Side-chain changes in a minibinder against Omp10

The surface that this binder covers on Omp10, an outer membrane lipoprotein of the Rhizobiaceae, is made of β-strands and their connecting loops. Hydrophobic side chains lie there among serines, threonines and a few charged residues. The 65-residue minibinder meets this surface mainly through its third helix, with help from its first.

Target sequence: MKPLIFAALLAGAATLASCNSYDRAPVRPVAQAPQGVEGSWVDANGLVSTFSAGQFATRTTDTNTTMATGTYITQPGGLIEISLYSNISKSASKANCSLVTPRQLNCTSGSGAQFTLNRQG

Starting binder sequence: SEENMSPEERRTKRMAYRAFERLKERFEREGNTDKRAFRREFERETGLTKREAIFYLRIFGGDDA

Predicted structure:
């Protein structure tokens, strides 16, 4: 009769402790794949920018007007370089952003304007 | 991609740039550094919404110029 109590305790402990220990380990995608910048972002003025698969666009939410399209590349340290398709001037063709938190981009246009984007959602 | 910019959108951007250049030259000539006045005149001349004007001034002229 004594062995049953011993076996029951082992089964219970093994089930609970083993699962919980492995679940605490962070699942790290070891790839430094571009994450963090993809998605939709809004500035203080209601302009929405989207980053998806190297493609960039900015639109207004009130008139649904596409203001700019272009491409972006991600560099180490959360740096993003945006190239716009408009060639009105060299300053109008570029912007650079820094991903300072998972939900905040700090950006500078090629003309020197500074603006902040906040992740939507 | 450039397919997302319609001919109308491209025409609007050119009109906005020309208005910006005229206003910049006028404000410099008058010694006027009032950035809010510049934006209001830009909106009035172009017919753009406030959001559209803010975007164009951001890419054309830096600090809300």
């Amino acid at each position: 009769m004594k062995p049953l109590i011993f076996a029951a305790l082992l089964a219970g402990a093994a089930t609970l402790a083993s699962c919980n220990s492995y679940d605490r380990a962070p699942v790290r995608p070891v790839a430094q794949a571009p994450q963090g910048v993809e998605g939709s972002w809004v500035d203080a003025n209601g302009l929405v920018s989207t980053f998806s698969a190297g493609q960039f666009a900015t639109r207004t939410t009130d008139t649904n007007t596409t203001m700019a399209t272009g491409t972006y590349i991600t560099q180490p340290g959360g740096l993003i370089e945006i190239s716009l398709y408009s060639n009105i001037s060299k300053s109008a063709s570029k912007a650079n952003c820094s991903l300072v938190t998972p939900r905040q981009l700090n950006c500078t246009s090629g003309s020197g304007a500074q603006f902040t984007l906040n992740r939507q959602g | 991609s450039e397919e997302n910019m319609s001919p109308e959108e491209r025409r609007t951007k050119r009109m906005a740039y020309r208005a910006f250049e005229r206003l910049k030259e006028r404000f410099e000539r008058e010694g006027n550094t009032d950035k809010r006045a510049f934006r209001r005149e830009f909106e009035r001349e172009t017919g753009l919404t406030k959001r559209e004007a803010i975007f164009y001034l951001r890419i054309f002229g830096g600090d809300d110029a």

All structures here are computer models, and the effects on binding are predicted from them rather than measured. Each variant is made from and compared with the working design, the best so far, which at first is the starting sequence.

The first variant, I54->K in the binder's third helix, is predicted to bind much worse. The isoleucine rests against target N45, whereas the lysine variant cannot be placed reliably on the target. A charged side chain may suit this contact poorly.

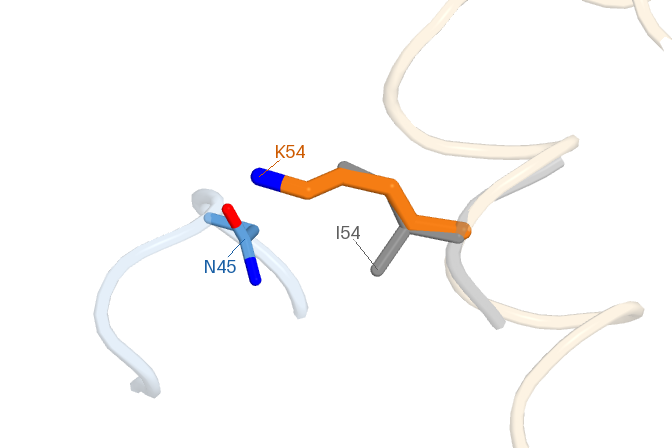
I54->K laid onto the earlier pose near target N45, with the old side chain gray, the new one orange and the target residue blue. Here and below, any dashes link polar atoms that lie close in one sampled model; a bond that most other predictions lack is treated as absent in the text.

G62->F, in the loop after that helix, is predicted to be very harmful. The glycine backbone hydrogen-bonds to target S111, and with phenylalanine no dependable binding arrangement emerges. The loop may need glycine's small size or backbone freedom.

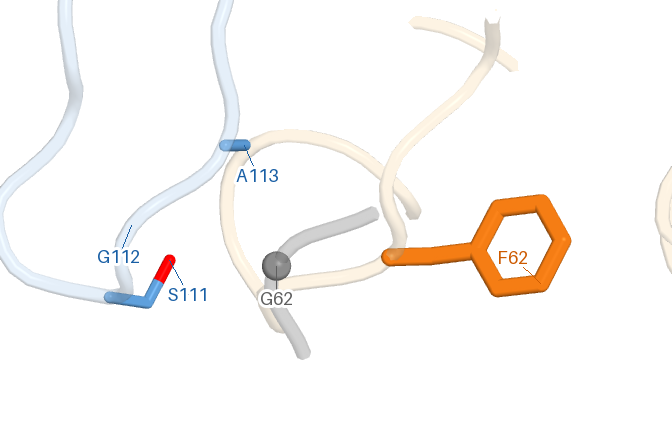
G62->F beside target S111, G112 and A113.

With I54->M and Y56->I together, predicted binding is much worse. The original third-helix residues lie against target N45 and M67, respectively. The variant's placement is too uncertain to reveal new contacts, and neither change can be blamed alone.

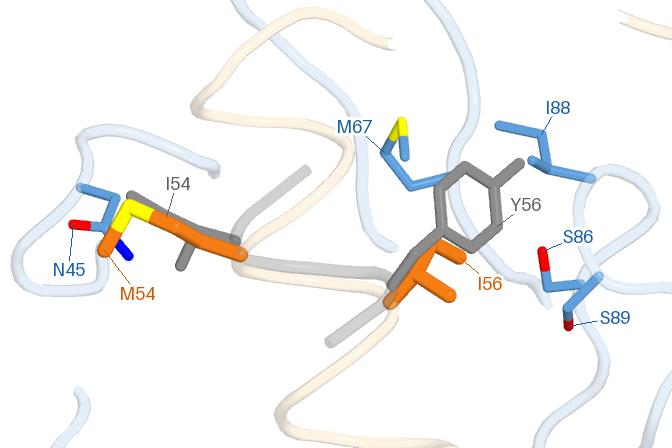
I54->M and Y56->I with target N45, M67, S86, I88 and S89.

F60->A, also in the third helix, is predicted to be very helpful and enters the working design. Phenylalanine presses against target I88, while alanine only grazes target S89 and S111, and the binder shifts. Binder E9 gains a salt bridge to target K90, binder K13 packs against that same lysine, and binder L48 reaches target I88. In exchange, binder K13 loses its hydrogen bond to target S86, and binder Y17 and Y56 leave target I88 and M67, respectively. The bulky ring may have been holding the binder out of a better position.

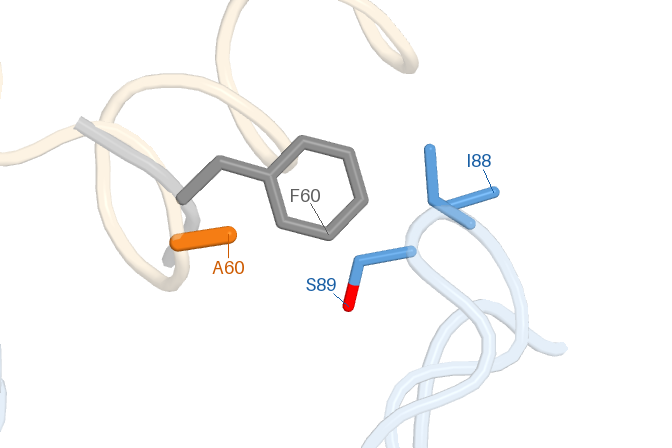
F60->A next to target I88 and S89.

In the binder's tail, D64->S is predicted to be harmless, with no clear benefit, and is not adopted. Aspartate only brushes target A113 and Q114, and serine makes no lasting contact, so little seems to be at stake.

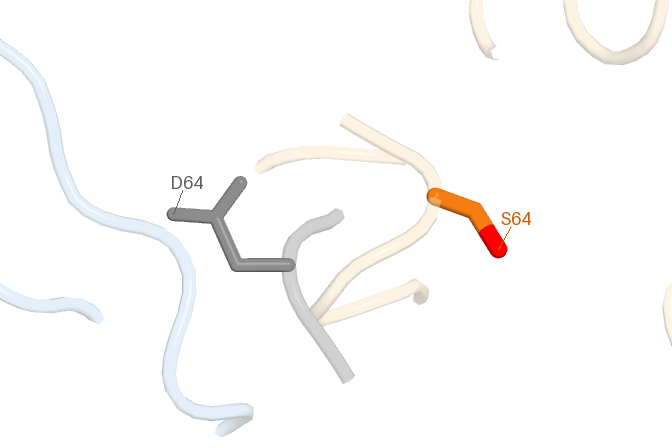
D64->S, with the earlier binder laid onto the new pose and no target residue near enough to draw.

A variant pairing A16->L with D64->S is predicted to bind better, and both changes are carried forward. In the first helix, alanine has no steady partner, while the longer leucine just reaches target I88. The tail serine again makes no lasting contact. Since D64->S alone is neutral, leucine probably supplies the gain, although so light a contact explains it only partly.

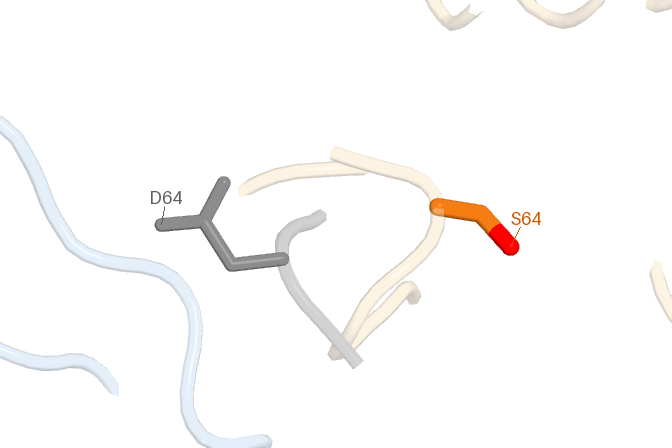
D64->S in the paired variant, with the earlier binder superimposed and no target residue within drawing range.

Combining F55->W and R58->L in the third helix is predicted to be very harmful. Tryptophan keeps the phenylalanine's packing against target L47, T58, M67, A68 and I88, and adds a hydrogen bond to target S86. Leucine retains the arginine's backbone hydrogen bonds to target S109 and S111 and its contact with target F115, but cannot form its salt bridge to target D43. Binder I59 and G62 also lose their backbone bonds to target S111. The missing charge and the larger ring could both contribute.

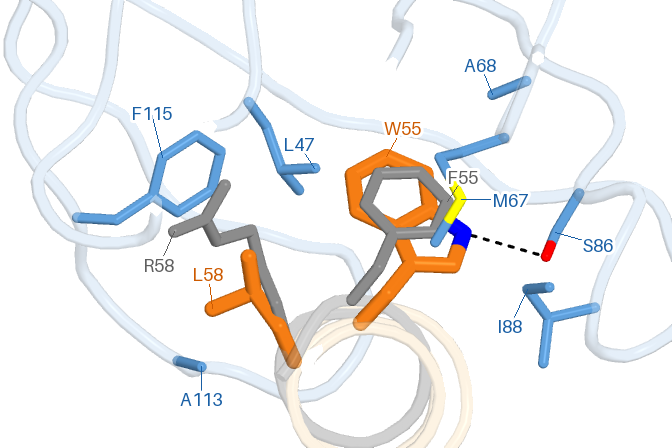
F55->W and R58->L among target L47, M67, A68, S86, I88, A113 and F115.

The tail change D63->M is predicted to be helpful and joins the working design. Aspartate has no stable contact, whereas methionine lightly touches target A113, and neighboring binder S64 now hydrogen-bonds to the backbone of target Q114. A nonpolar residue may let the tail settle along this strand.

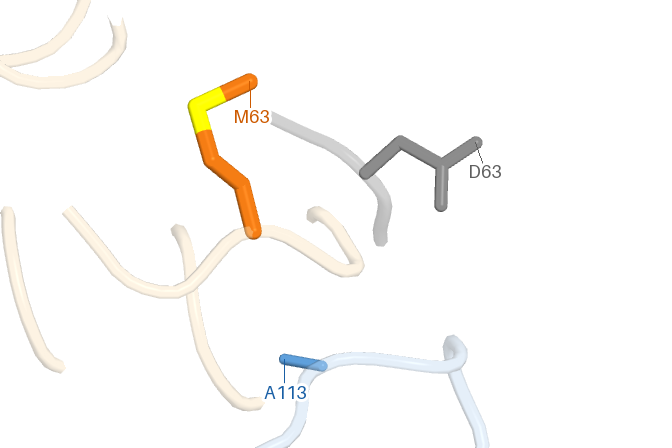
D63->M near target A113, with the earlier binder laid onto the new pose.

I54->L leaves predicted binding about the same, so isoleucine stays. Leucine lies against target N45 just as isoleucine does, although binder K13 loses a hydrogen bond to the backbone of target K90. An aliphatic side chain of the same size appears to be tolerated.

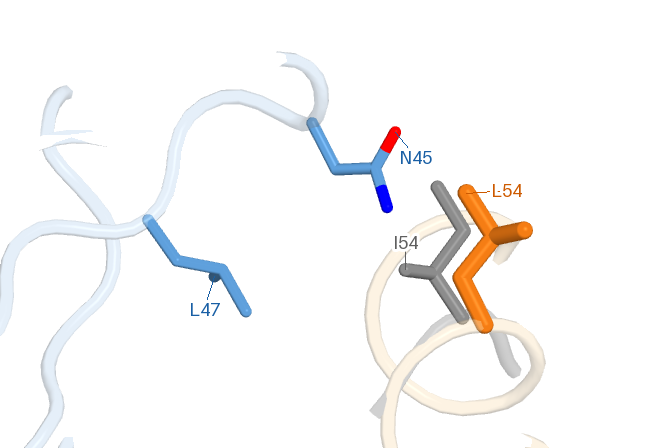
I54->L with target N45 and L47.

The variant I59->Y is predicted to bind worse. This third-helix isoleucine contacts target L84 and hydrogen-bonds through its backbone to target S111. Tyrosine spreads over target L84, S93 and S109, and binder F55 gains contact with target S86, but that backbone bond disappears. So do the bonds from binder G62 to target S111 and from binder S64 to target Q114. The extra packing apparently does not repay these losses.

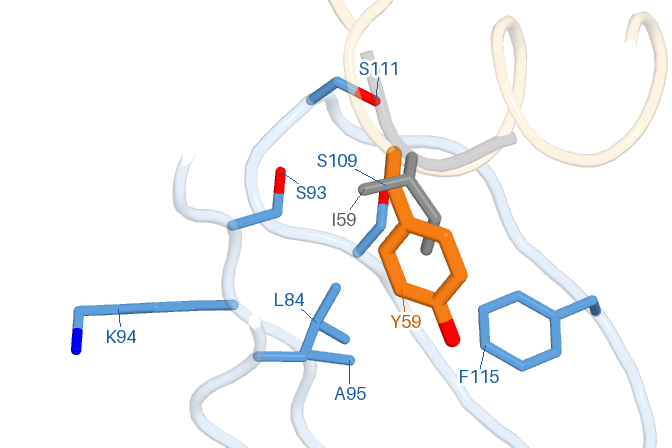
I59->Y amid target residues including L84, S93, S109 and S111.

At the same position, I59->S is also predicted to be harmful. Serine preserves the backbone bond to target S111 but gives up the packing against target L84, and binder L48 leaves target I88. Together, the serine and tyrosine results suggest a site suited to a medium-sized hydrophobic side chain.

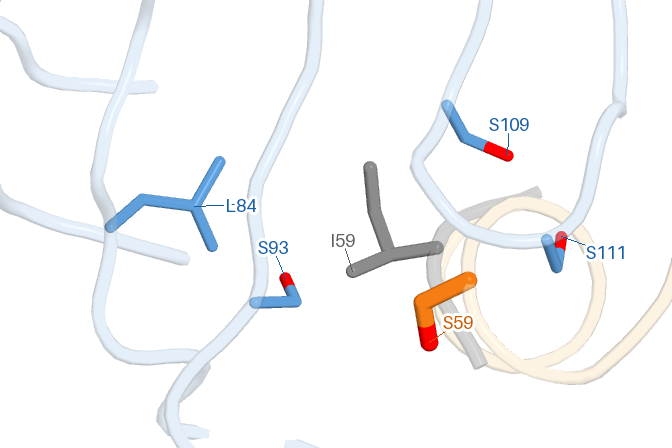
I59->S with target L84, S93, S109 and S111.

Worse binding is predicted when R58->Q accompanies G62->H. Glutamine keeps the arginine's backbone bonds and its contact with target F115, but loses the salt bridge to target D43. Histidine trades the glycine's backbone bond for packing against target S111, G112 and A113. Binder E9 and K13 lose their polar links to target K90, and binder I59 leaves target L84. The two changes' effects cannot be separated.

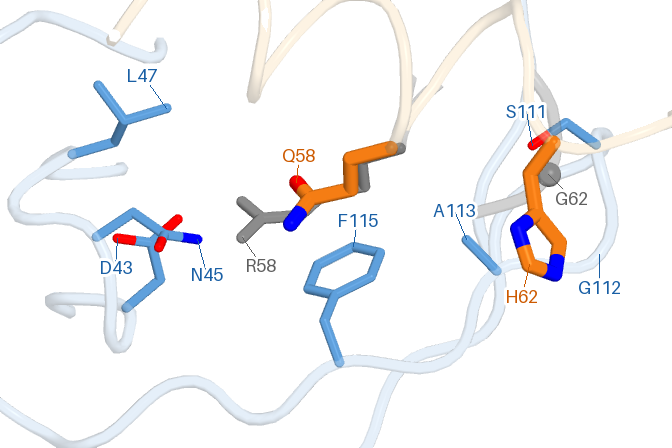
R58->Q and G62->H near target residues including D43, S111, G112, A113 and F115.

A60->T is predicted to be harmful. Like alanine, threonine only skims target S89 and S111. Elsewhere, binder R58 gains contact with target A113, while binder F55 loses target I88. The local contacts explain little, though a β-branched residue generally suits a helix less well than alanine.

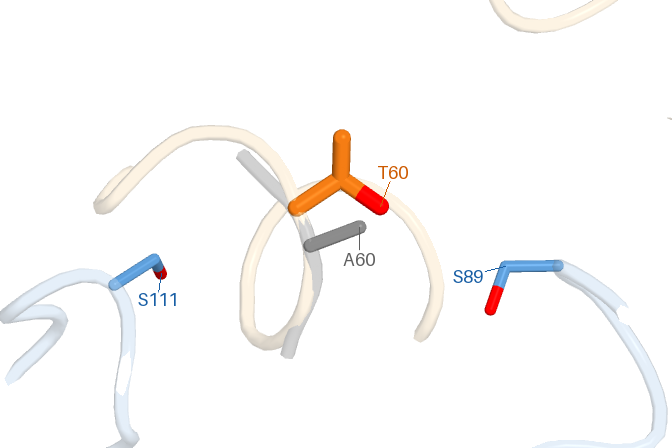
A60->T beside target S89 and S111.

The variant carrying L48->W and G61->T is predicted to bind much worse. In its loop, tryptophan meets target I88 as leucine does, and at the end of the third helix threonine grazes target S111 as glycine does. Binder R58 gains target A113, but binder M5 and E9 stop packing against target K90, and the salt bridge to that lysine breaks. Added bulk at either site may displace the first helix.

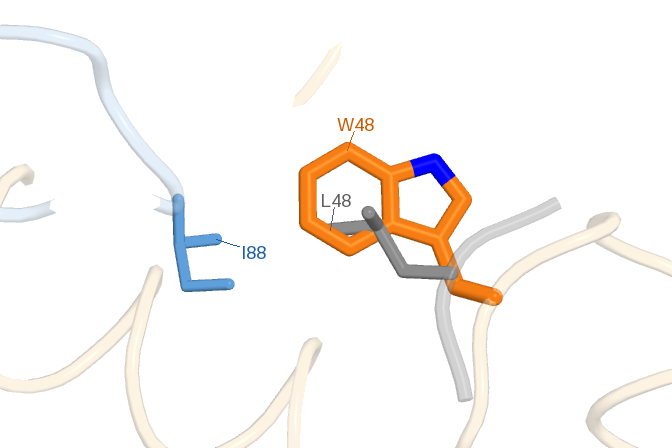
L48->W against target I88.

R58->D is predicted to be very harmful. Aspartate loses the arginine's salt bridge and backbone bonds, making only faint contact with target S109, A113 and F115. Binder I59 gains packing against target F115, but binder K13 and R51 lose hydrogen bonds to the target backbone, and binder E52 leaves target M67. Repulsion from target D43 is a plausible cause.

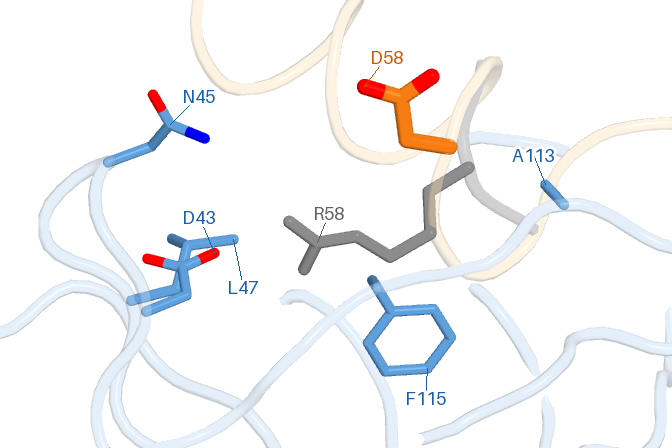
R58->D with target D43, N45, L47, A113 and F115.

Together, F55->L and R58->I give worse predicted binding. Leucine reaches target L47 and M67 but leaves the rest of the phenylalanine's patch. Isoleucine keeps the backbone bonds and lies against target A113 and F115, without the salt bridge to target D43. Either loss, or both, could account for the result.

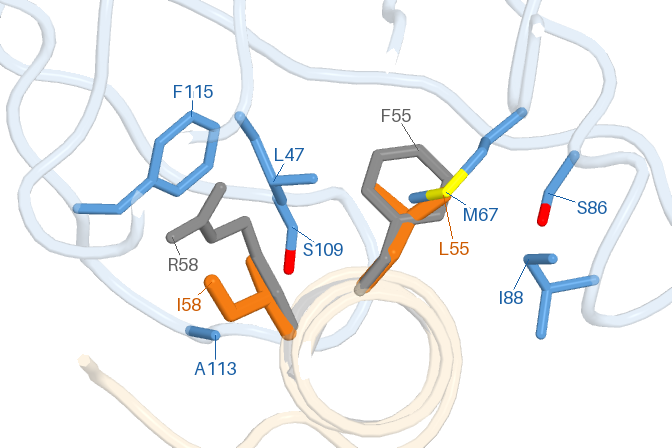
F55->L and R58->I among target residues including L47, M67, I88, A113 and F115.

With A60->H, the binder is predicted to bind worse. Histidine packs against and hydrogen-bonds to target S89, which alanine scarcely reaches, but binder K13 loses its bond to the backbone of target K90. As with phenylalanine and threonine, a side chain larger than alanine may interfere with how the binder sits.

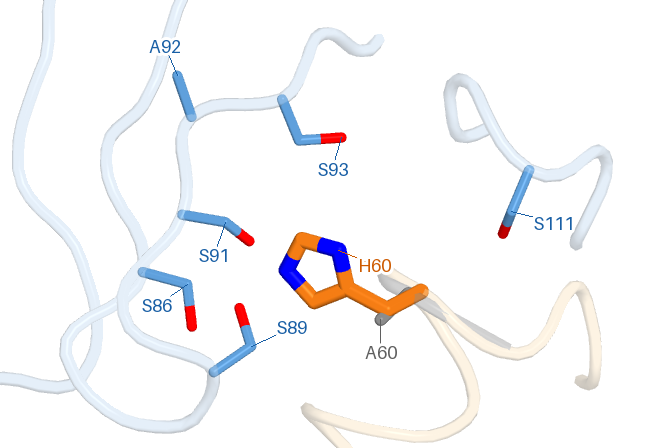
A60->H with target S89 and nearby S86, S91, A92, S93 and S111.

E52->D, in the third helix, is predicted to be harmless but offers no clear gain and is not kept. Glutamate touches target M67 and I88, and the shorter aspartate only the latter. Binder L48 also leaves target I88, and binder R51 loses its bond to the backbone of target N45. The contacts do not explain why these losses cost so little.

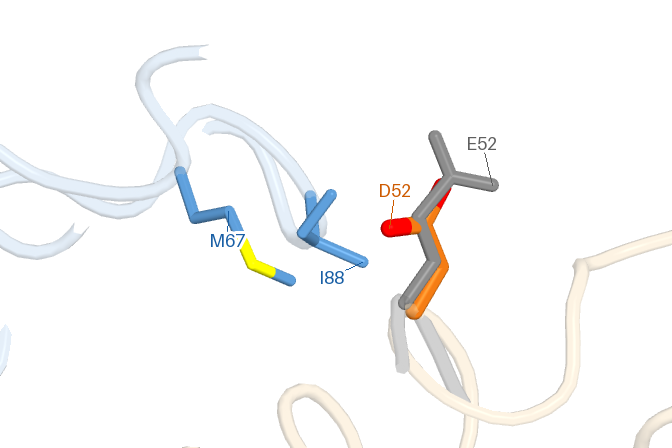
E52->D beside target M67 and I88.

The best design overall carries A16->L, F60->A, D63->M and D64->S. It is predicted to bind much better than the starting sequence, and its interface is modelled with confidence.

Final binder sequence: SEENMSPEERRTKRMLYRAFERLKERFEREGNTDKRAFRREFERETGLTKREAIFYLRIAGGMSA

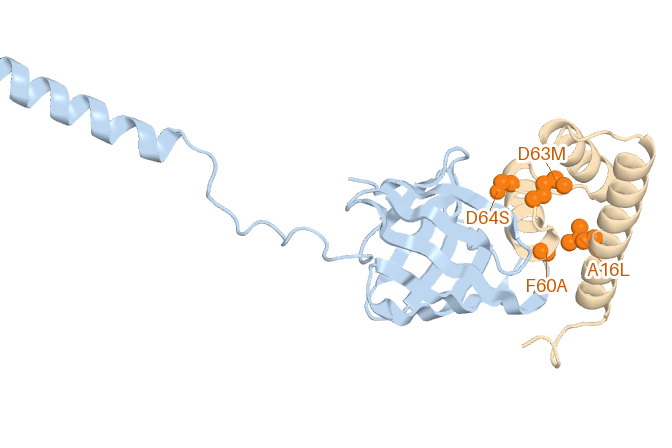
The final complex, with the target pale blue, the binder pale orange and side chains that differ from the start shown as orange spheres.

Against Omp10, the predictions favor an interface carried by the binder's third helix. They favor phenylalanine at binder position 55 over the patch around target L47 and M67, arginine at binder position 58 paired with target D43, and a medium-sized hydrophobic residue at binder position 59 against target L84. Isoleucine or leucine suits binder position 54, alanine is the best residue tried at 60, and either acidic residue serves at 52. Around this core, the favored model keeps binder G62 bonded to target S111 and binder E9 and K13 against target K90, with nonpolar residues at binder positions 16 and 63 at the margins. In the binder, the predictions argue against lysine at 54, a negative charge at 58, tyrosine or serine at 59, and added bulk at 60 or 62, even where a larger side chain makes new contacts of its own.